# Substitutions in a minibinder against a bacterial HPr domain-containing protein

The target is an HPr domain-containing protein from bacteria.

Target sequence: MVEKEIWVENRLGLHARPAAQVAQLAQKFDGDIILEKDGARVNARDLLALLALDCPQGTRLVLRAIGPQAQEAAAAIFSLFARKFGEK

Starting minibinder: GESARERAKREFEEAKEIFEQLETLIEKKLKRLKKAIDSGEGAEEAAAEARKLLRIYERVQKEYEEAEREYRQ

The predicted pose of the binder on its target:
Amino acid sequence: MVEKEIWVENRLGLHARPAAQVAQLAQKFDGDIILEKDGARVNARDLLALLALDCPQGTRLVLRAIGPQAQEAAAAIFSLFARKFGEK
Amino acid sequence: GESARERAKREFEEAKEIFEQLETLIEKKLKRLKKAIDSGEGAEEAAAEARKLLRIYERVQKEYEEAEREYRQ
């Protein structure tokens, strides 16, 4: 299992476009990929659940990846957040 | 590179795809919740969840409409 803290750093937060990017990226990997906000856990492949987390700029999340591709999945998703989804 | 109009078109098409996907998912969940509300079993919780889904729908709809306006300006 890989566990990393990540932050939502883009101005608009985890709105529809970034949430779709996360879900699409997560679908490329096998295993479990979980995002957690304040104890609420969601499947990173689930676009509706991601939007329901309500993650404005500055939100702290915990990323958990489990399975044979856990390291690659965690690195890819961490990088996507670090690049602010290509947004300001 | 990509021109401002080309970017606006791409962003509008992306927003449209996302909105259509969510609309389908939300419609399906709302049908299930309406049955629970009508039956009375867990109706308060189902109504709260339905209101949450409608707020998500409205947010994504606004993003789609804004992307459309930027493309068509």
């Amino acid at each position: 299992m890989v566990e990393k803290e990540i932050w939502v750093e883009n101005r608009l937060g985890l709105h529809a476009r970034p949430a779709a990017q996360v879900a699409q990226l997560a679908q490329k990997f096998d295993g479990d990929i979980i995002l957690e906000k304040d104890g609420a856990r969601v499947n990173a492949r689930d676009l509706l659940a991601l939007l329901a987390l309500d993650c404005p700029q500055g939100t702290r999340l915990v990323l958990r990846a489990i399975g044979p591709q856990a390291q690659e999945a965690a690195a890819a998703i961490f990088s996507l957040f670090a690049r602010k989804f290509g947004e300001k | 590179g990509e021109s401002a109009r080309e970017r606006a078109k791409r962003e509008f098409e992306e927003a449209k795809e996302i909105f259509e996907q969510l609309e389908t998912l939300i419609e399906k969940k709302l049908k299930r919740l309406k049955k629970a509300i009508d039956s009375g079993e867990g109706a308060e919780e189902a109504a709260a969840e339905a209101r949450k889904l409608l707020r998500i729908y409205e947010r994504v709809q606004k993003e789609y409409e804004e992307a459309e306006r930027e493309y068509r300006q």

All structures, and all judgments of whether binding rises, falls or holds steady, are computed rather than measured.

## p.Glu20Ser

Q: What is the predicted verdict on p.Glu20Ser?

A: Neutral, compared with the starting design. Binder position 20 lies in the first helix, and neither glutamate nor serine makes a lasting contact with the target. Removing this charge appears to matter little, and the starting design remains the current lead.

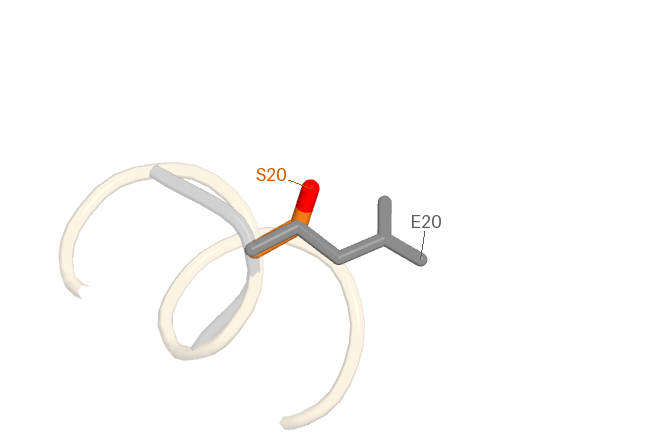
The binder's p.Glu20Ser substitution, with the old side chain gray and the new one orange; target residues, blue in these close-ups, are too distant to appear. Throughout, dashed lines are the polar contacts of just the one model drawn; some don't hold up in repeat predictions, and the text doesn't count them.

## p.Ile18Gln

Q: Would one regret ordering p.Ile18Gln, as far as binding goes?

A: Probably; predicted binding gets much worse. Ile18, in the binder's first helix, rests against the target's Ala16 and Ala20. With glutamine there, the binder cannot be placed reliably. The small, nonpolar alanine side chains offer an amide no hydrogen-bonding partner, which may explain the loss. Ile18 stays.

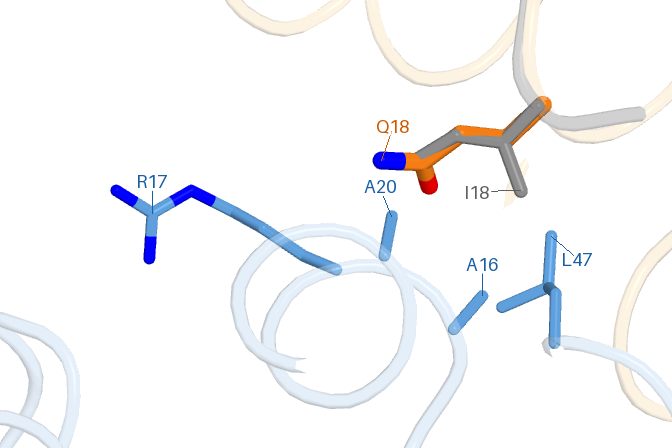
The p.Ile18Gln mutant laid onto the earlier design's pose, beside target Ala16, Arg17, Ala20 and Leu47.

## p.Leu25Gln

Q: With p.Leu25Gln, is the result expected to be a stronger or weaker binder?

A: Stronger. Leu25, in the first helix, has no persistent contact with the target, whereas Gln25 lies against target Leu48. In the second helix, binder Lys52 now touches target Ala52 and hydrogen-bonds to its backbone, while binder Arg59 loses its hydrogen bond to the backbone of target Leu51.

Glutamine may suit the edge of this hydrophobic patch, since its methylene groups can cover a leucine while its amide stays in water. This mutant becomes the current lead.

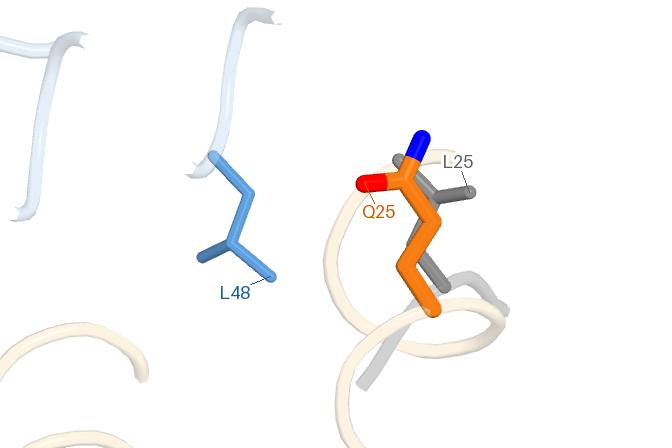
The p.Leu25Gln substitution next to target Leu48.

## p.Lys52Thr

Q: How does p.Lys52Thr fare in the prediction?

A: It is neutral. Threonine gives up the contact and backbone hydrogen bond that binder Lys52 makes with target Ala52, presumably because it is too short. These interactions therefore seem dispensable, and are unlikely to account on their own for the previous gain. The current lead keeps Lys52.

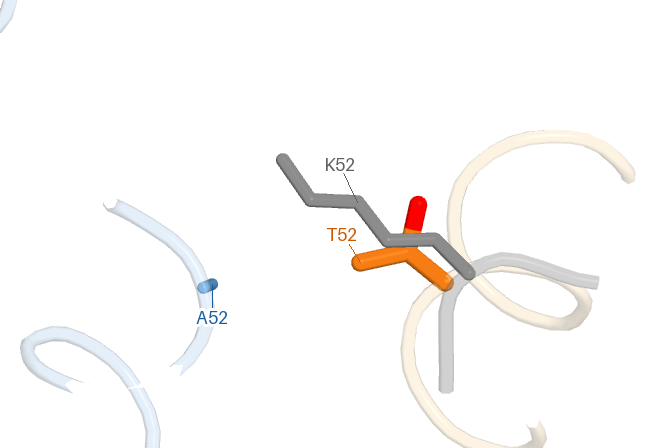
The p.Lys52Thr substitution next to target Ala52.

## p.Glu63Ile

Q: Going by predicted binding, would p.Glu63Ile be an order to regret?

A: Probably; the mutant is far worse. Glu63, in the binder's second helix, nestles against target His15 and Ala16, hydrogen-bonding to the histidine and to the alanine's backbone. Isoleucine's side chain cannot accept hydrogen bonds, and no dependable binding arrangement emerges. Glutamate, which is retained, seems to provide a polar anchor.

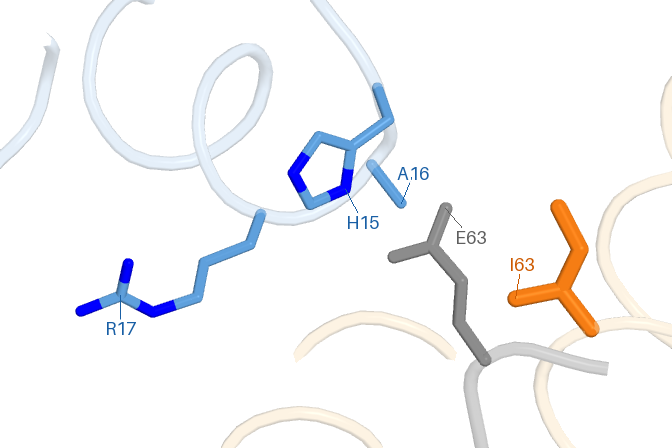
The p.Glu63Ile substitution with target His15, Ala16 and Arg17.

## p.Glu27Asp

Q: Does p.Glu27Asp make the modelled binder stronger or weaker?

A: Neither; it is comparable to the current lead. The substitution shortens a side chain in the binder's first helix while preserving its negative charge. Neither residue engages the target consistently, and the change is not kept.

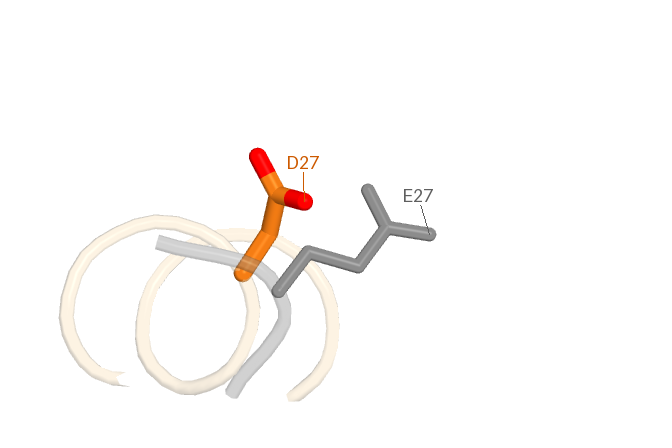
The p.Glu27Asp substitution, with no target residue near enough to draw.

## p.Ile18Phe

Q: What is the computed verdict on p.Ile18Phe?

A: Strongly detrimental. Isoleucine's fit against target Ala16 and Ala20 gives way to a complex whose arrangement is uncertain. Phenylalanine is hydrophobic too, but its rigid ring may be too bulky here. Together with the glutamine mutant, this suggests that binder position 18 needs both nonpolar chemistry and a suitable shape. Ile18 is kept.

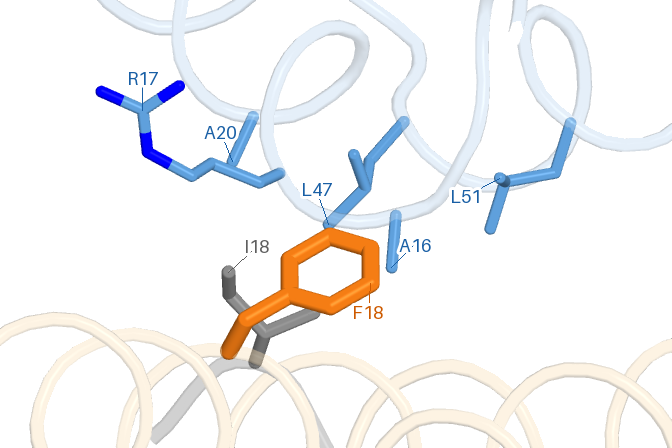
The p.Ile18Phe substitution among target Ala16, Arg17, Ala20, Leu47 and Leu51.

## p.Leu53Val

Q: Is there reason to regret ordering p.Leu53Val?

A: No, it improves predicted binding. Leu53, in the binder's second helix, touches target Leu48, and the shorter valine no longer does so consistently. Meanwhile, binder Gln25 gains hydrogen bonds to target Asp46 and the backbone of Leu48.

A plausible reading is that the smaller side chain lets the binder settle where the glutamine's amide can reach these partners. This mutant becomes the current lead, carrying Gln25 and Val53.

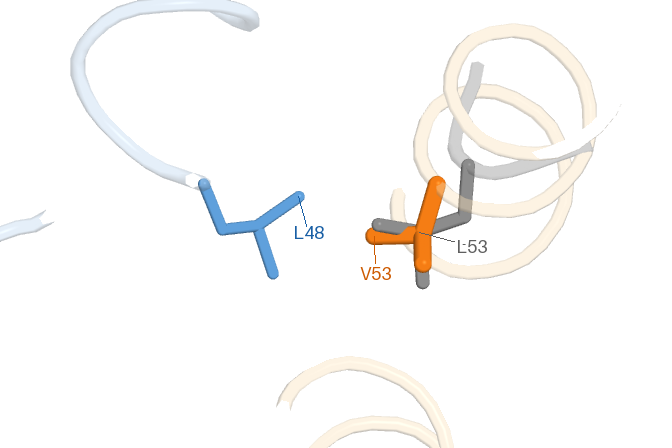
The p.Leu53Val substitution next to target Leu48.

## p.Glu68Lys

Q: If p.Glu68Lys is made, should we expect a stronger or weaker binder?

A: Neither; predicted binding is much as before. The charge is reversed late in the binder's second helix, but neither side chain has a regular partner on the target, which probably explains the indifference. The current lead is unchanged.

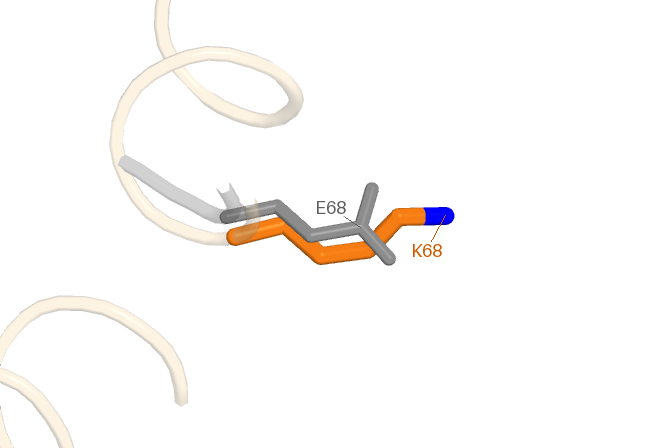
The p.Glu68Lys substitution, with no target residue close enough to show.

## p.Ile26Val/p.Glu27Asn/p.Arg69Asn

Q: What is the predicted verdict on p.Ile26Val/p.Glu27Asn/p.Arg69Asn?

A: Beneficial. In the binder's first helix, Ile26 lies against target Leu48, which Val26 only grazes. Position 27 beside it and position 69 in the second helix have no sustained target contact before or after.

Trimming a side chain near target Leu48 echoes p.Leu53Val, but the contacts do not explain the gain, and no substitution can be credited separately. All three pass into the current lead.

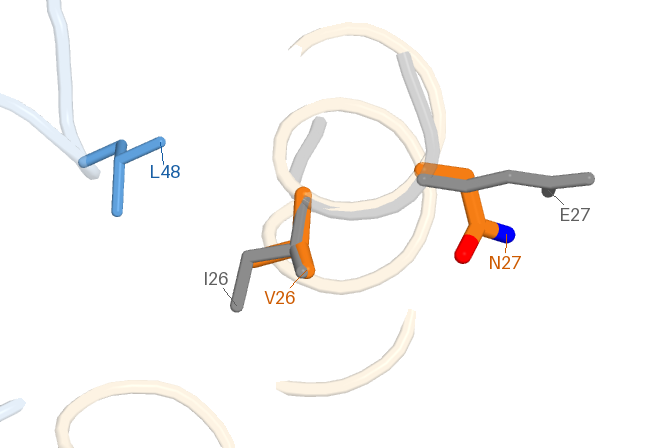
The p.Ile26Val and p.Glu27Asn substitutions, shown with target Leu48.

## p.Lys28Ala/p.Lys34Gln/p.Ala67Pro

Q: Would one regret ordering p.Lys28Ala/p.Lys34Gln/p.Ala67Pro?

A: Probably; predicted binding falls sharply. Binder positions 28 and 34 in the first helix and 67 in the second make no stable target contact in either form. Binder Val53 comes into contact with target Leu48, which hardly explains so large a drop.

Proline lacks the backbone amide hydrogen that a helix needs, so Pro67 might distort the turn following binder Glu63. That is only an inference, as the two lysines change with it. None of the three is kept.

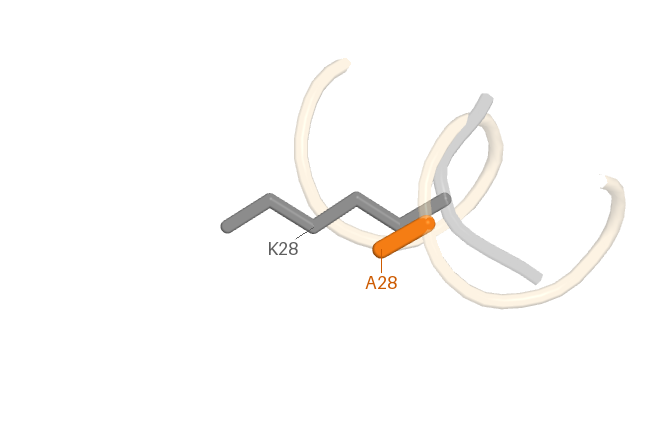
The p.Lys28Ala substitution, with no target residue within drawing range.

## p.Val60Ile

Q: Would you call the p.Val60Ile mutant a stronger or weaker binder?

A: Much weaker, by prediction. Val60, in the binder's second helix, sits against target Ala16. Isoleucine keeps that contact and reaches target Leu51, while binder Val53 meets target Leu48. However, binder Gln25 loses its hydrogen bond to target Asp46 and its packing against Leu48, and binder Lys52 loses its bond to the backbone of target Ala52.

The added carbon may shift the binder in a snug site, trading a local contact for interactions elsewhere. Val60 stays.

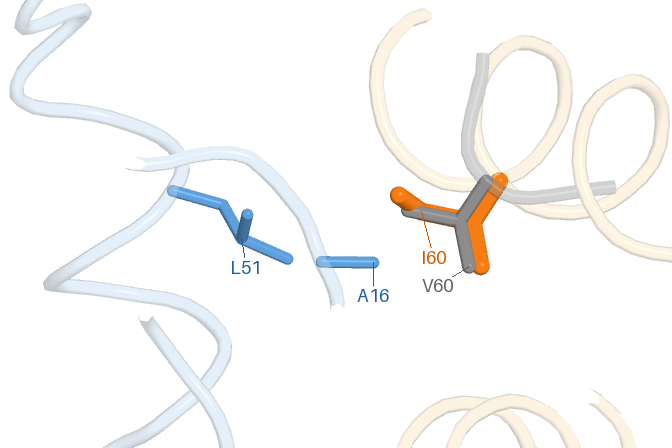
The p.Val60Ile substitution with target Ala16 and Leu51.

## p.Lys16Leu

Q: What verdict does the prediction give on p.Lys16Leu?

A: Detrimental. Neither lysine nor leucine at this position in the binder's first helix maintains contact with the target, so the contacts leave the result unexplained. Swapping a charged side chain for a greasy one might affect the binder itself. The current lead keeps Lys16.

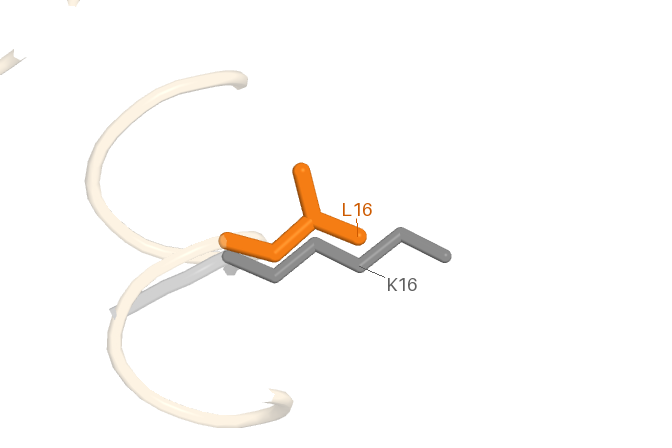
The p.Lys16Leu substitution, with no target residue nearby to draw.

## p.Ile56Val

Q: As regards binding, is p.Ile56Val an order one would regret?

A: Not really; predicted binding is about the same. Ile56, in the binder's second helix, fits against target Leu48, Leu51 and Ala52, and valine reaches the same residues. Both are branched and nonpolar, and the extra carbon seems unnecessary. With no clear gain, Ile56 remains.

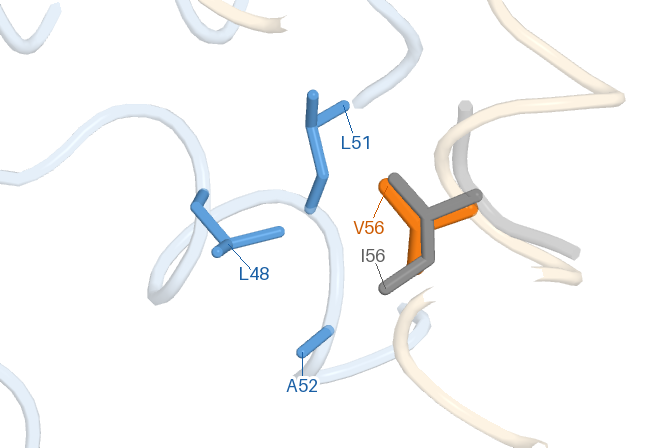
The p.Ile56Val substitution against target Leu48, Leu51 and Ala52.

## p.Lys29Ile/p.Arg59His/p.Glu63Ala

Q: Is p.Lys29Ile/p.Arg59His/p.Glu63Ala predicted to give a stronger or weaker binder?

A: Far weaker. In the current lead, Lys29 in the first helix leans on target Leu48. In the second, Arg59 brushes target Leu51 and Asp54, and Glu63 touches and hydrogen-bonds to target His15. The mutant has no trustworthy placement on the target.

Losing the glutamate is a likely contributor, given p.Glu63Ile, but the other substitutions may share the blame. All are discarded.

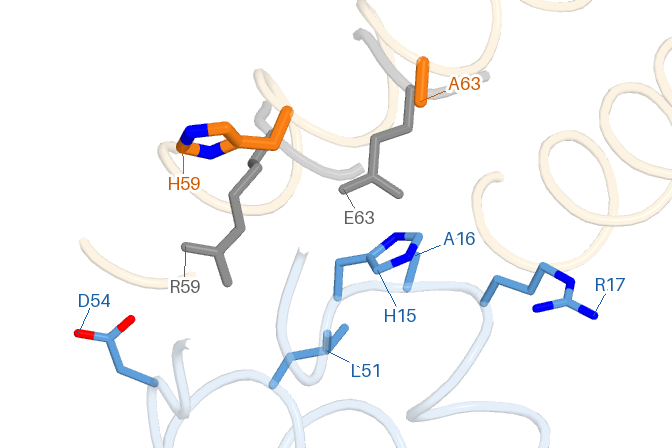
The p.Glu63Ala and p.Arg59His substitutions, with the mutant laid onto the earlier design's pose near target His15, Ala16, Arg17, Leu51 and Asp54.

## p.Glu63Leu

Q: What is the modelled verdict on p.Glu63Leu?

A: Strongly detrimental. Leucine loses the glutamate's hydrogen bond and packing with target His15 and finds no steady replacement. Binder Val60 also parts from target Ala16, and binder Gln25 loses its bond to target Asp46 and its packing against Leu48, although binder Val53 now touches that leucine.

Isoleucine, alanine and leucine all lack glutamate's charge and hydrogen-bonding group, so the shared problem at position 63 is probably the loss of that polar chemistry. Glu63 stays.

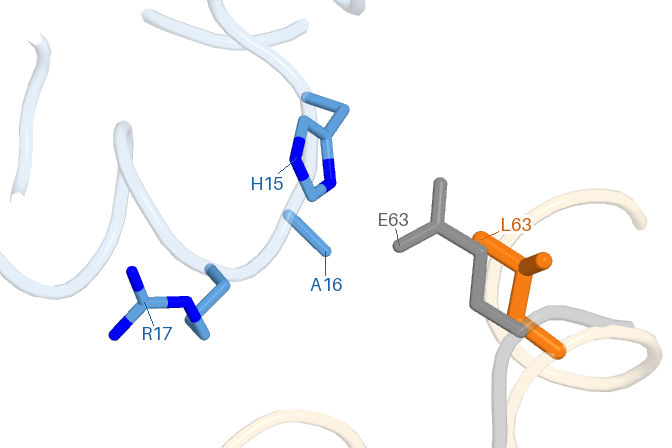
The p.Glu63Leu substitution beside target His15, Ala16 and Arg17.

## What this target wants from a binder

The best design overall carries p.Leu25Gln/p.Ile26Val/p.Glu27Asn/p.Leu53Val/p.Arg69Asn. It is predicted to bind far better than the starting design, and its interface is modelled with confidence.

Final minibinder: GESARERAKREFEEAKEIFEQLETQVNKKLKRLKKAIDSGEGAEEAAAEARKVLRIYERVQKEYEEAENEYRQ

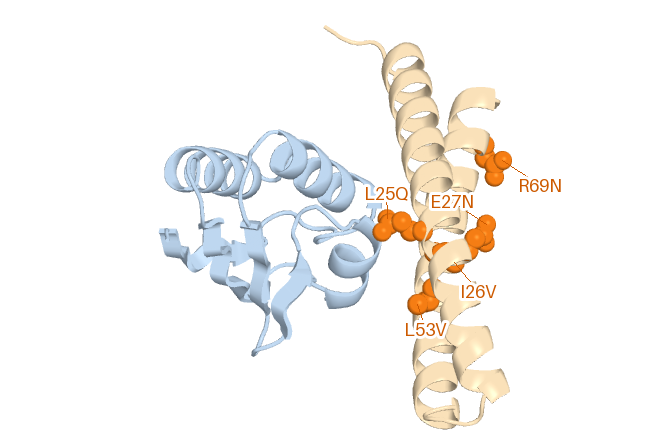
The whole final complex, with the target pale blue, the binder pale orange and side chains that differ from the start as orange spheres.

The predictions favor a core of modestly sized aliphatic side chains. Binder Ile18 covers target Ala16, Arg17 and Ala20, and binder Val60 also meets Ala16. Binder Leu22, never varied, lies against target Leu47, Leu48 and Leu51. Binder position 56 takes isoleucine or valine against target Leu48, Leu51 and Ala52.

Around this core, they favor polar groups with partners in reach. Binder Glu63 hydrogen-bonds to target His15, and binder Gln25 to target Asp46 and the Leu48 backbone. Binder Glu14 forms a salt bridge with target Arg17, though its importance is untested. Near target Leu48, where binder Lys29 also rests, valine is preferred to leucine at binder position 53, and valine at 26 belongs to a favorable combination. Binder Lys52's hydrogen bond appears optional.

The predictions argue against a nonpolar residue at binder position 63, glutamine or phenylalanine at 18, and extra bulk at 60. Away from the interface, positions 20, 27 and 68 tolerate the substitutions tried, but leucine at 16 is unfavorable, and proline within the second helix is a suspected hazard.